Substitutions in a minibinder against a cyanobacterial VapC toxin

The target, a type II toxin-antitoxin system VapC family toxin from Cyanophyceae: MKILLDTNVIVDVALERKPFFPDSDRVLSFVEQGQVEGYISGSTFSDLYYIIRRGKGRDSTLAFLRQLATFCQVATVDRAVISLALN

The starting minibinder, 89 residues long: MRLVYMKNDGYVSLFLLDVSEEEAREVNARVMENAFKDLGYQPAFIFAPSDEYGGEPGYEIFVAIKDDNEAEAMKQVFEKYFDIEIAEN

In silico complex, binder last:
């Protein structure tokens, strides 16, 4: 089973945001355990960094995102999608 | 434009200096596309404003890496498509 992880789900976990943290944490745990295949859009990593660093600072945010990248796949982004996102 | 590569523990950085925001976004887009093309997978990229290179304002592209082989592969992608300067951490 493949899922695309929403930015808010990841931010909830990174910053332990209530009331959604328990549900969001369960979702990420399933992906980390290999029970589902979790995907993240390439542009989402930058959004995550920008949001999370405000609460955790640069080094803690990079450590979190590095660990996330060990068990999540980055969705393949074609050229047309990237061009539209930059406009 | 000045592009400065730096290897760190667990990631590599490309600092984008003396650039407009539009120029920095174009570099990031080219890096993402060319990395996928050359490596056969999409690395985890972070693009953000940064003053971490000696306090100079600019942008930074972070790329998560698992080991030195991935760092070298990403460095080679940067070198293939851009004029880069190599810095020590």
């Amino acid at each position: 089973m493949k899922i695309l992880l929403d930015t808010n789900v990841i931010v909830d976990v990174a910053l332990e945001r209530k009331p959604f943290f328990p549900d969001s944490d369960r979702v990420l745990s399933f992906v980390e355990q290999g029970q589902v295949e979790g995907y993240i859009s390439g542009s989402t990593f930058s959004d995550l960094y920008y949001i999370i660093r405000r609460g955790k600072g640069r080094d803690s945010t990079l450590a979190f995102l590095r660990q996330l990248a060990t068990f999540c796949q980055v969705a393949t982004v074609d050229r047309a999608v990237i061009s539209l996102a930059l406009n | 434009m000045r592009l400065v590569y730096m290897k760190n523990d667990g990631y590599v950085s490309l600092f984008l200096l003396d650039v407009s925001e539009e120029e920095a976004r174009e570099v990031n887009a080219r890096v993402m596309e060319n990395a996928f093309k050359d490596l056969g997978y999409q690395p985890a990229f972070i693009f953000a404003p940064s003053d971490e290179y000696g306090g100079e304002p600019g942008y930074e592209i972070f790329v998560a890496i698992k080991d030195d082989n991935e760092a070298e592969a990403m460095k080679q992608v940067f070198e293939k498509y851009f004029d880069i300067e190599i810095a020590e951490n």

The site on the target was mostly helical, comprising G42, F45, S46, Y49, R53, R58, L62, L65, R66, A69 and T70, plus V74 in a strand and T76 in a loop. It thus offered a hydrophobic surface alongside several arginines. The starting binder met it with strands 3 and 4, helix 1 and nearby loops.

All structures and binding outcomes here were computed, not measured. Each step was compared with the parent, meaning the best design up to that point, and every substitution was in the binder.

1. E52W replaced a loop glutamate that lay against target R58 and formed a salt bridge with it. When it was applied, predicted binding stayed about flat, and the parent was kept. The tryptophan still rested on R58, without the charge pair, while binder M32, F36 and Q42 lost their contacts with target G42, T76 and V74. Stacking on the arginine may have offset those losses, or they may have mattered little.

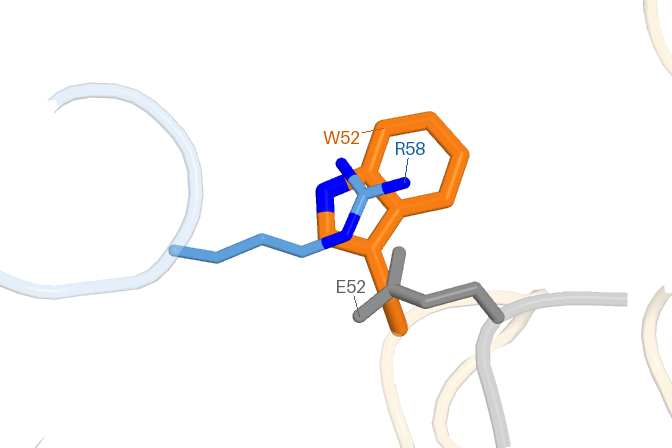
E52W beside target R58, with the old side chain in gray, the new one in orange and the target residue in blue. These views use one predicted model apiece and draw its polar contacts as dashes; only those that persist from model to model count as bonds in the text.

2. F45Y added a hydroxyl to the binder's F45, a strand 3 residue that only grazed target G42, F45 and S46. The predicted outcome was a less stable complex. The variant could not be placed reliably on the target, so its contacts were unknown. Possibly the longer, more polar side chain was hard to accommodate so near the target helix.

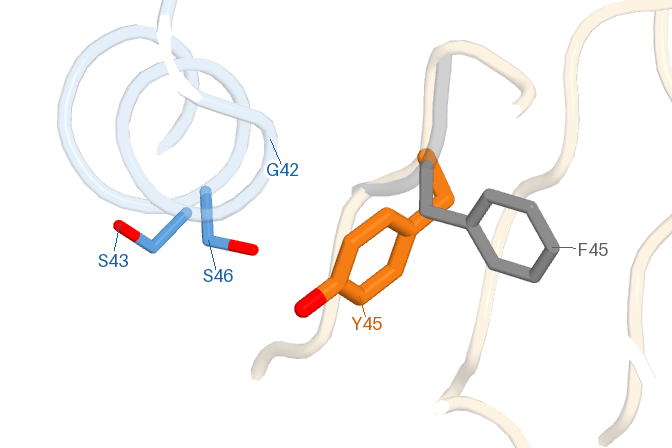
Binder F45Y with target G42, S43 and S46.

3. F36L changed a helix 1 phenylalanine that leaned on target T76. As modeled, it appeared to leave binding essentially unaffected, and it was not carried forward. The leucine scarcely reached T76, and binder M32 came away from target G42, suggesting that these helix contacts contributed little in this parent.

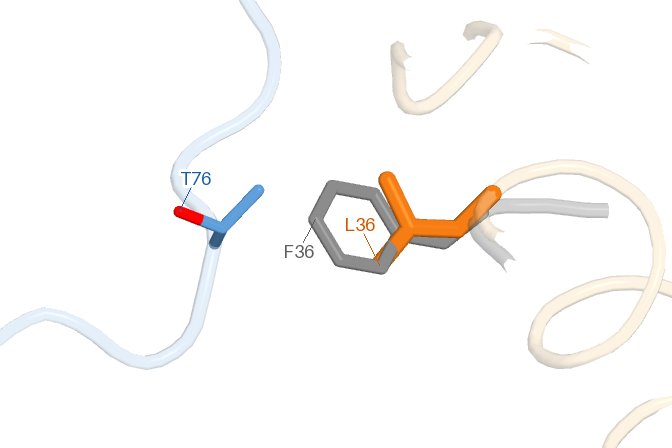
F36L next to target T76.

4. E33L/I46Y altered a helix 1 glutamate with no steady target contact and a strand 3 isoleucine nestled against target F45, Y49 and L65. The model suggested that the pair left affinity lower than before. No dependable pose emerged. A tyrosine could have been too bulky for the isoleucine's place, although this step did not separate the two substitutions.

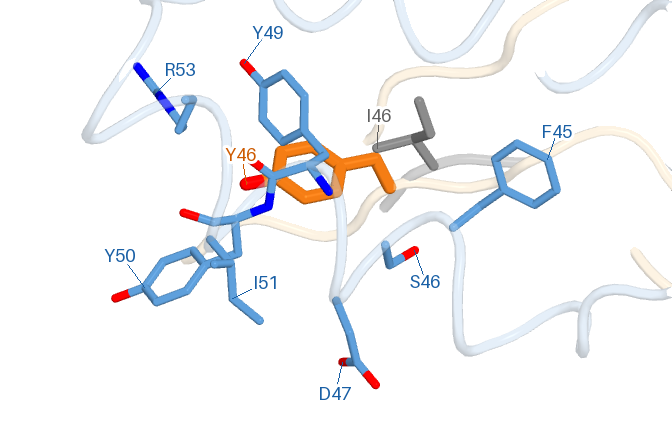
I46Y laid onto the parent's pose, with target residues including F45, S46, Y49 and R53.

5. A44L enlarged a loop alanine that touched target F45. Applied to this parent, it yielded a binder predicted to be roughly equivalent, so the alanine stayed. The pose was uncertain, and there were no trustworthy contacts to explain why the added hydrophobic bulk made so little difference.

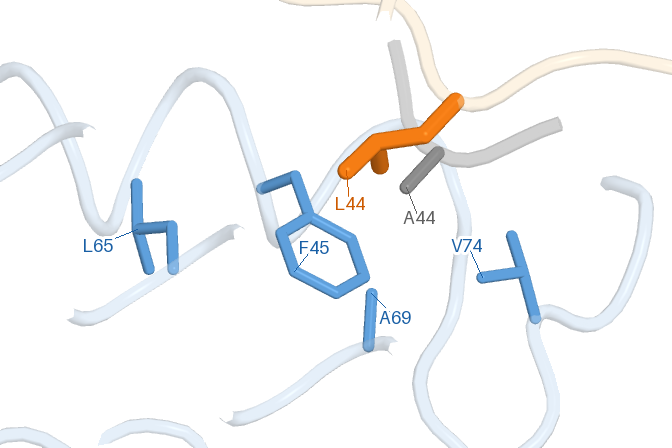
A44L among target F45, L65, A69 and V74.

6. E60K reversed the charge of a strand 4 glutamate that formed a salt bridge with target R58. With this substitution, predicted binding went down. The model gave no firm placement, but the likely reason was electrostatic: lysine could not keep the salt bridge and would have brought a positive charge toward the arginine.

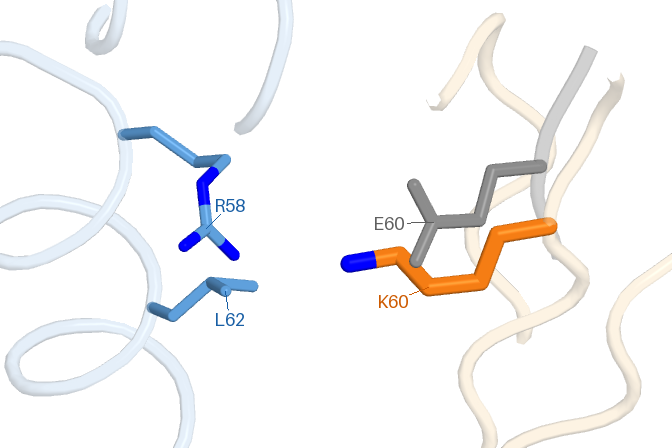
E60K with target R58 and L62.

7. I46L swapped the strand 3 isoleucine, in contact with target F45, Y49 and L65, for its isomer. The computed result was a destabilized complex, and the new contacts could not be established. Leucine is about as large and hydrophobic as isoleucine but branches one carbon farther out. Shape therefore seemed to matter, perhaps along with the preference of β-branched residues for strands.

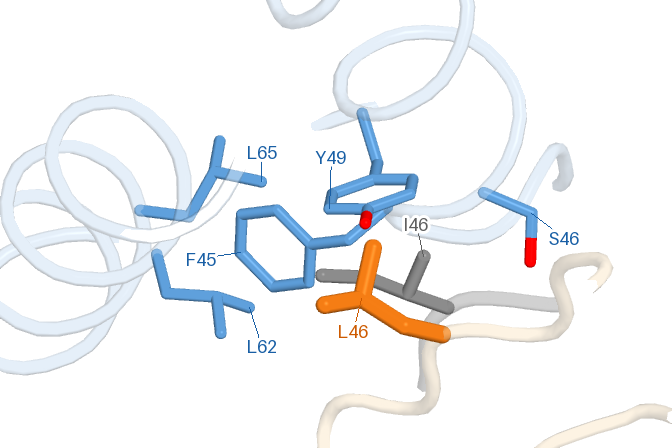
I46L with target F45, S46, Y49, L62 and L65.

8. F62A removed a strand 4 aromatic ring that sat against target R58 and L62. In the model, this appeared to impair binding. The variant had no well-defined pose. A methyl group was probably too short to reach the target leucine, leaving hydrophobic surface uncovered.

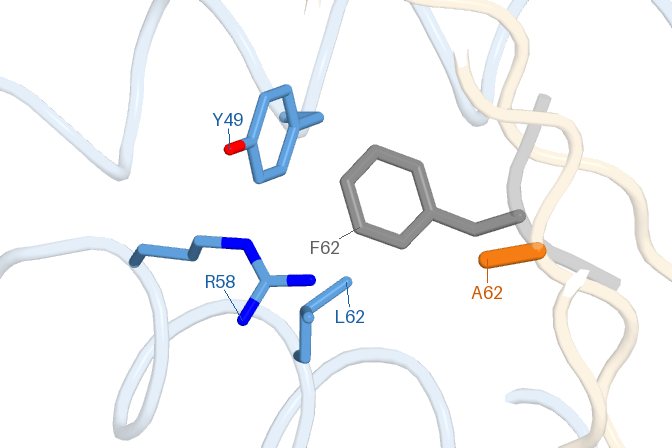
Binder F62A with target Y49, R58 and L62.

9. D9E lengthened a strand 1 aspartate that made only glancing contact with target R66. The model put affinity about where it had been, and the parent was retained. With the placement unresolved, there was no evidence that the extra reach produced a useful salt bridge.

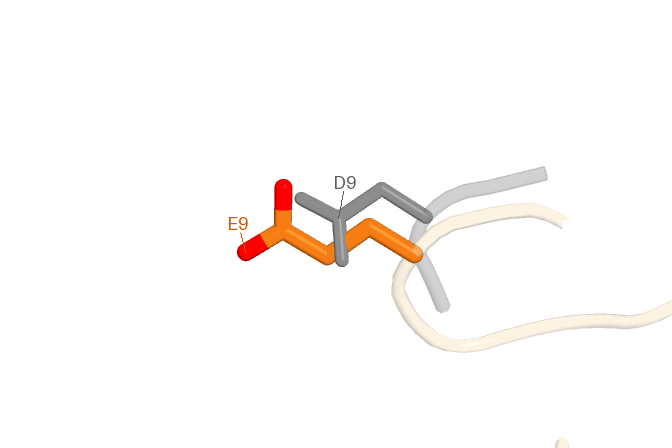
D9E, with no target residue close enough to be drawn.

10. E33S/F45I changed the helix 1 glutamate that lacked a steady partner and the strand 3 phenylalanine that brushed target G42, F45 and S46. Together they yielded a binder predicted to be tighter, which became the parent. The contacts did not explain it: the serine had no steady partner either, and the isoleucine brushed the same residues. Isoleucine may have suited the strand better than an aromatic residue, but neither substitution was tried alone.

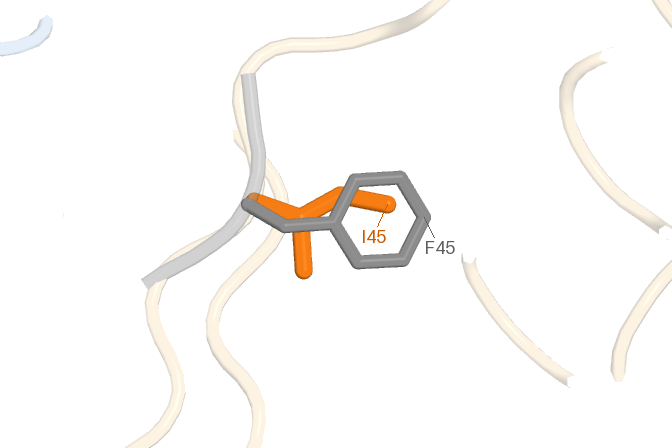
Binder F45I, with no target residue near enough to be shown.

11. A64L enlarged a strand 4 alanine that had no consistent contact with the target. Once it was applied, predicted binding went up sharply, and this variant became the parent. The leucine packed against target F45 and L65, while binder I46 gave up its contact with the latter. Binder I65 and K66 also gained backbone hydrogen bonds to target R66. The leucine probably filled hydrophobic space that alanine had left open, helping the following loop settle onto the target.

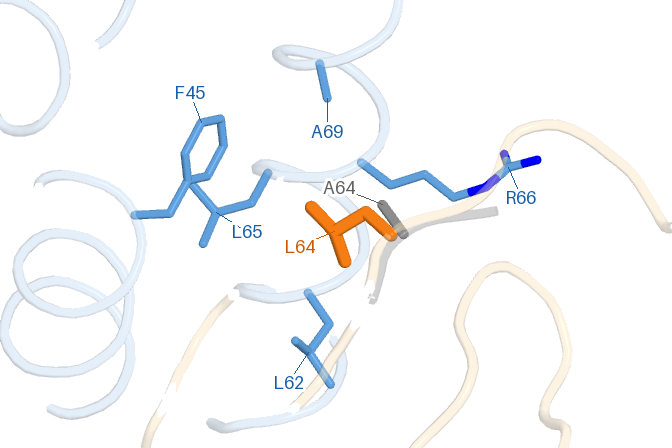
A64L among target F45, L62, L65, R66 and A69.

12. I46Y, now on its own, replaced the strand 3 isoleucine that lay against target F45 and Y49. The predicted outcome was a much less stable complex, with no reliable pose. This time the loss belonged to the tyrosine alone. Taken with I46L, it suggested a closely fitted position, poorly suited to either different branching or a large ring with a hydroxyl.

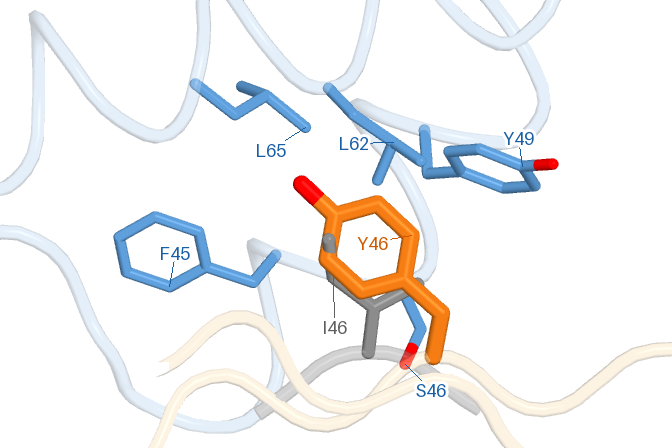
I46Y laid onto the parent's pose, with target F45, S46, Y49, L62 and L65.

13. L64K put a lysine in place of the strand 4 leucine that contacted target F45 and L65. When modeled, it appeared to impair binding severely. The geometry of the complex was left uncertain. Lysine had the length to reach the same patch, but burying its charge among nonpolar side chains would presumably have been costly.

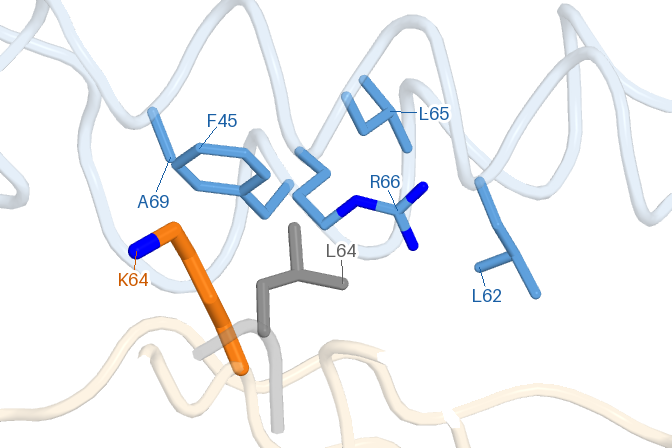
L64K with target F45, L62, L65, R66 and A69.

14. I46F/F62Y changed both strands: the isoleucine in strand 3 touched target F45 and Y49, and the phenylalanine in strand 4 touched target Y49, R58 and L62. The model suggested far lower affinity than before and offered no convincing pose. Crowding by a ring at binder position 46 would have matched the I46Y result, but the new hydroxyl at position 62 could also have contributed.

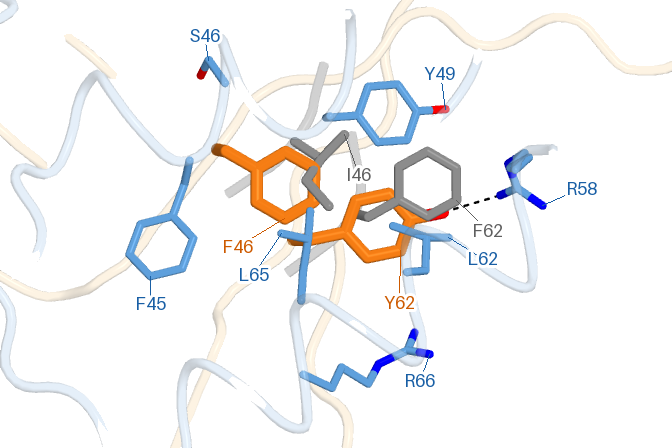
I46F/F62Y with target F45, S46, Y49, R58, L62, L65 and R66.

15. E60W replaced the strand 4 glutamate paired with target R58. Applied to this parent, it yielded a binder predicted to be far looser, whose contacts could not be assigned with confidence. Both lysine and tryptophan had now fared poorly here, pointing to loss of the salt bridge as a shared cause. The same glutamate-to-tryptophan exchange had been tolerated at binder position 52, albeit in an earlier parent.

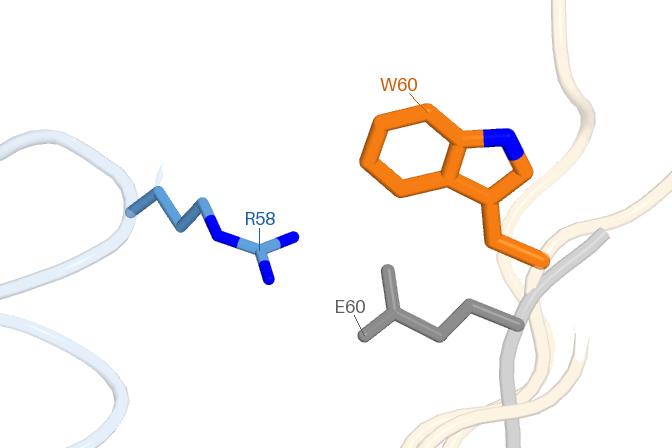
E60W laid onto the parent's pose, beside target R58.

16. A44L was tried again at the loop alanine touching target F45, in a parent that now carried E33S/F45I/A64L. With it in place, predicted binding went down steeply. The leucine reached target F45 and V74, but binder M32, F36 and Q42 lost their hold on target G42, T76 and V74. Those same losses had been harmless in step 1, so they were not a full explanation. Perhaps the interface, with binder L64 now also against target F45, could no longer absorb the bulk it had tolerated in step 5.

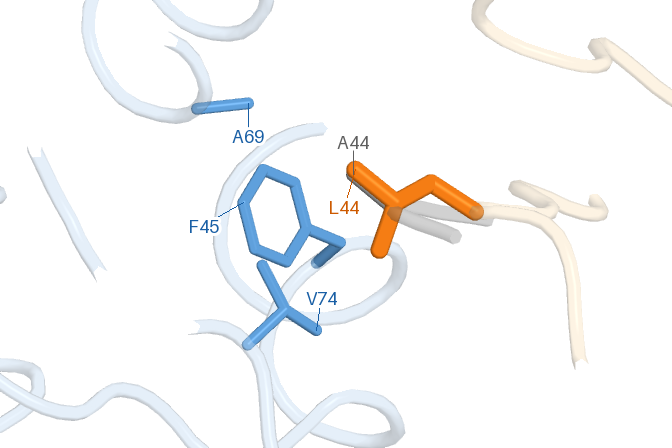
A44L with target F45, A69 and V74.

17. F62I exchanged the strand 4 ring that contacted target Y49, R58 and L62 for a smaller, β-branched side chain. The predicted outcome was a more stable complex, and the substitution was kept. The isoleucine retained only the contact with target L62, so broader packing by this residue was not the reason. It may have covered that leucine as alanine could not, while suiting the strand and leaving more room around target R58 than phenylalanine did.

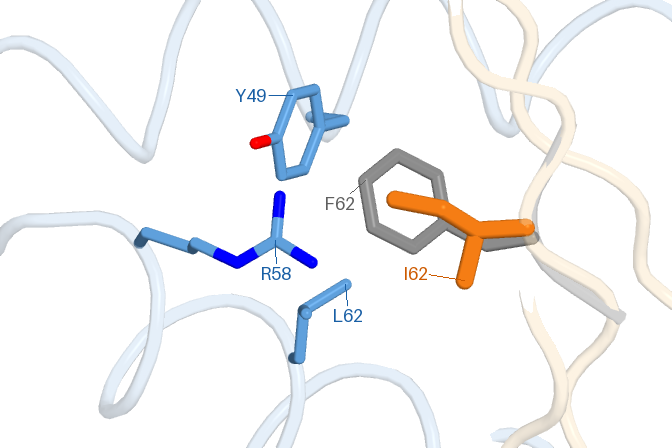
Binder F62I with target Y49, R58 and L62.

The best design in the series was the one from step 17, carrying E33S/F45I/F62I/A64L. It was predicted to bind far better than the start, and its interface was modeled with confidence.

Its sequence: MRLVYMKNDGYVSLFLLDVSEEEAREVNARVMSNAFKDLGYQPAIIFAPSDEYGGEPGYEIIVLIKDDNEAEAMKQVFEKYFDIEIAEN

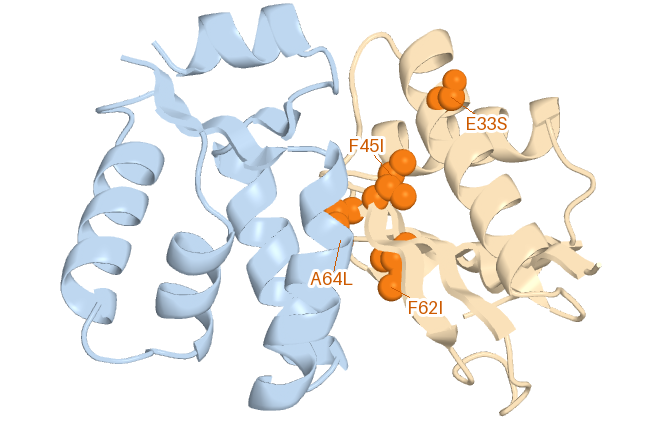
The whole final complex, with the target in pale blue, the binder in pale orange and the side chains that differ from the start as orange spheres.

Against this target, the predictions favored medium-sized aliphatic side chains on binder strands 3 and 4: I46 against target F45 and Y49, I62 against target L62, and L64 against target F45 and L65. Leucine at binder position 64 gave the one large predicted gain, and isoleucine outranked every alternative tried at positions 46 and 62.

Around that core, they favored an acidic side chain at binder position 60, paired with target R58. In the final model, binder Y11 also hydrogen-bonded to that arginine and touched target L62. Backbone hydrogen bonds ran from binder F47 to target S46 and from binder I65 and K66 to target R66, though none of these additional hydrogen-bonding positions was varied. Binder positions 9, 36 and 52 each tolerated the one substitution tried, while S33 and I45 were supported only as a pair.

The binder changes that the predictions disfavored were leucine or tyrosine at 46, and probably phenylalanine too, along with tyrosine at 45, alanine at 62, lysine at 64 and loss of the acid at 60. They also favored keeping position 44 small once the neighboring hydrophobic surface was covered.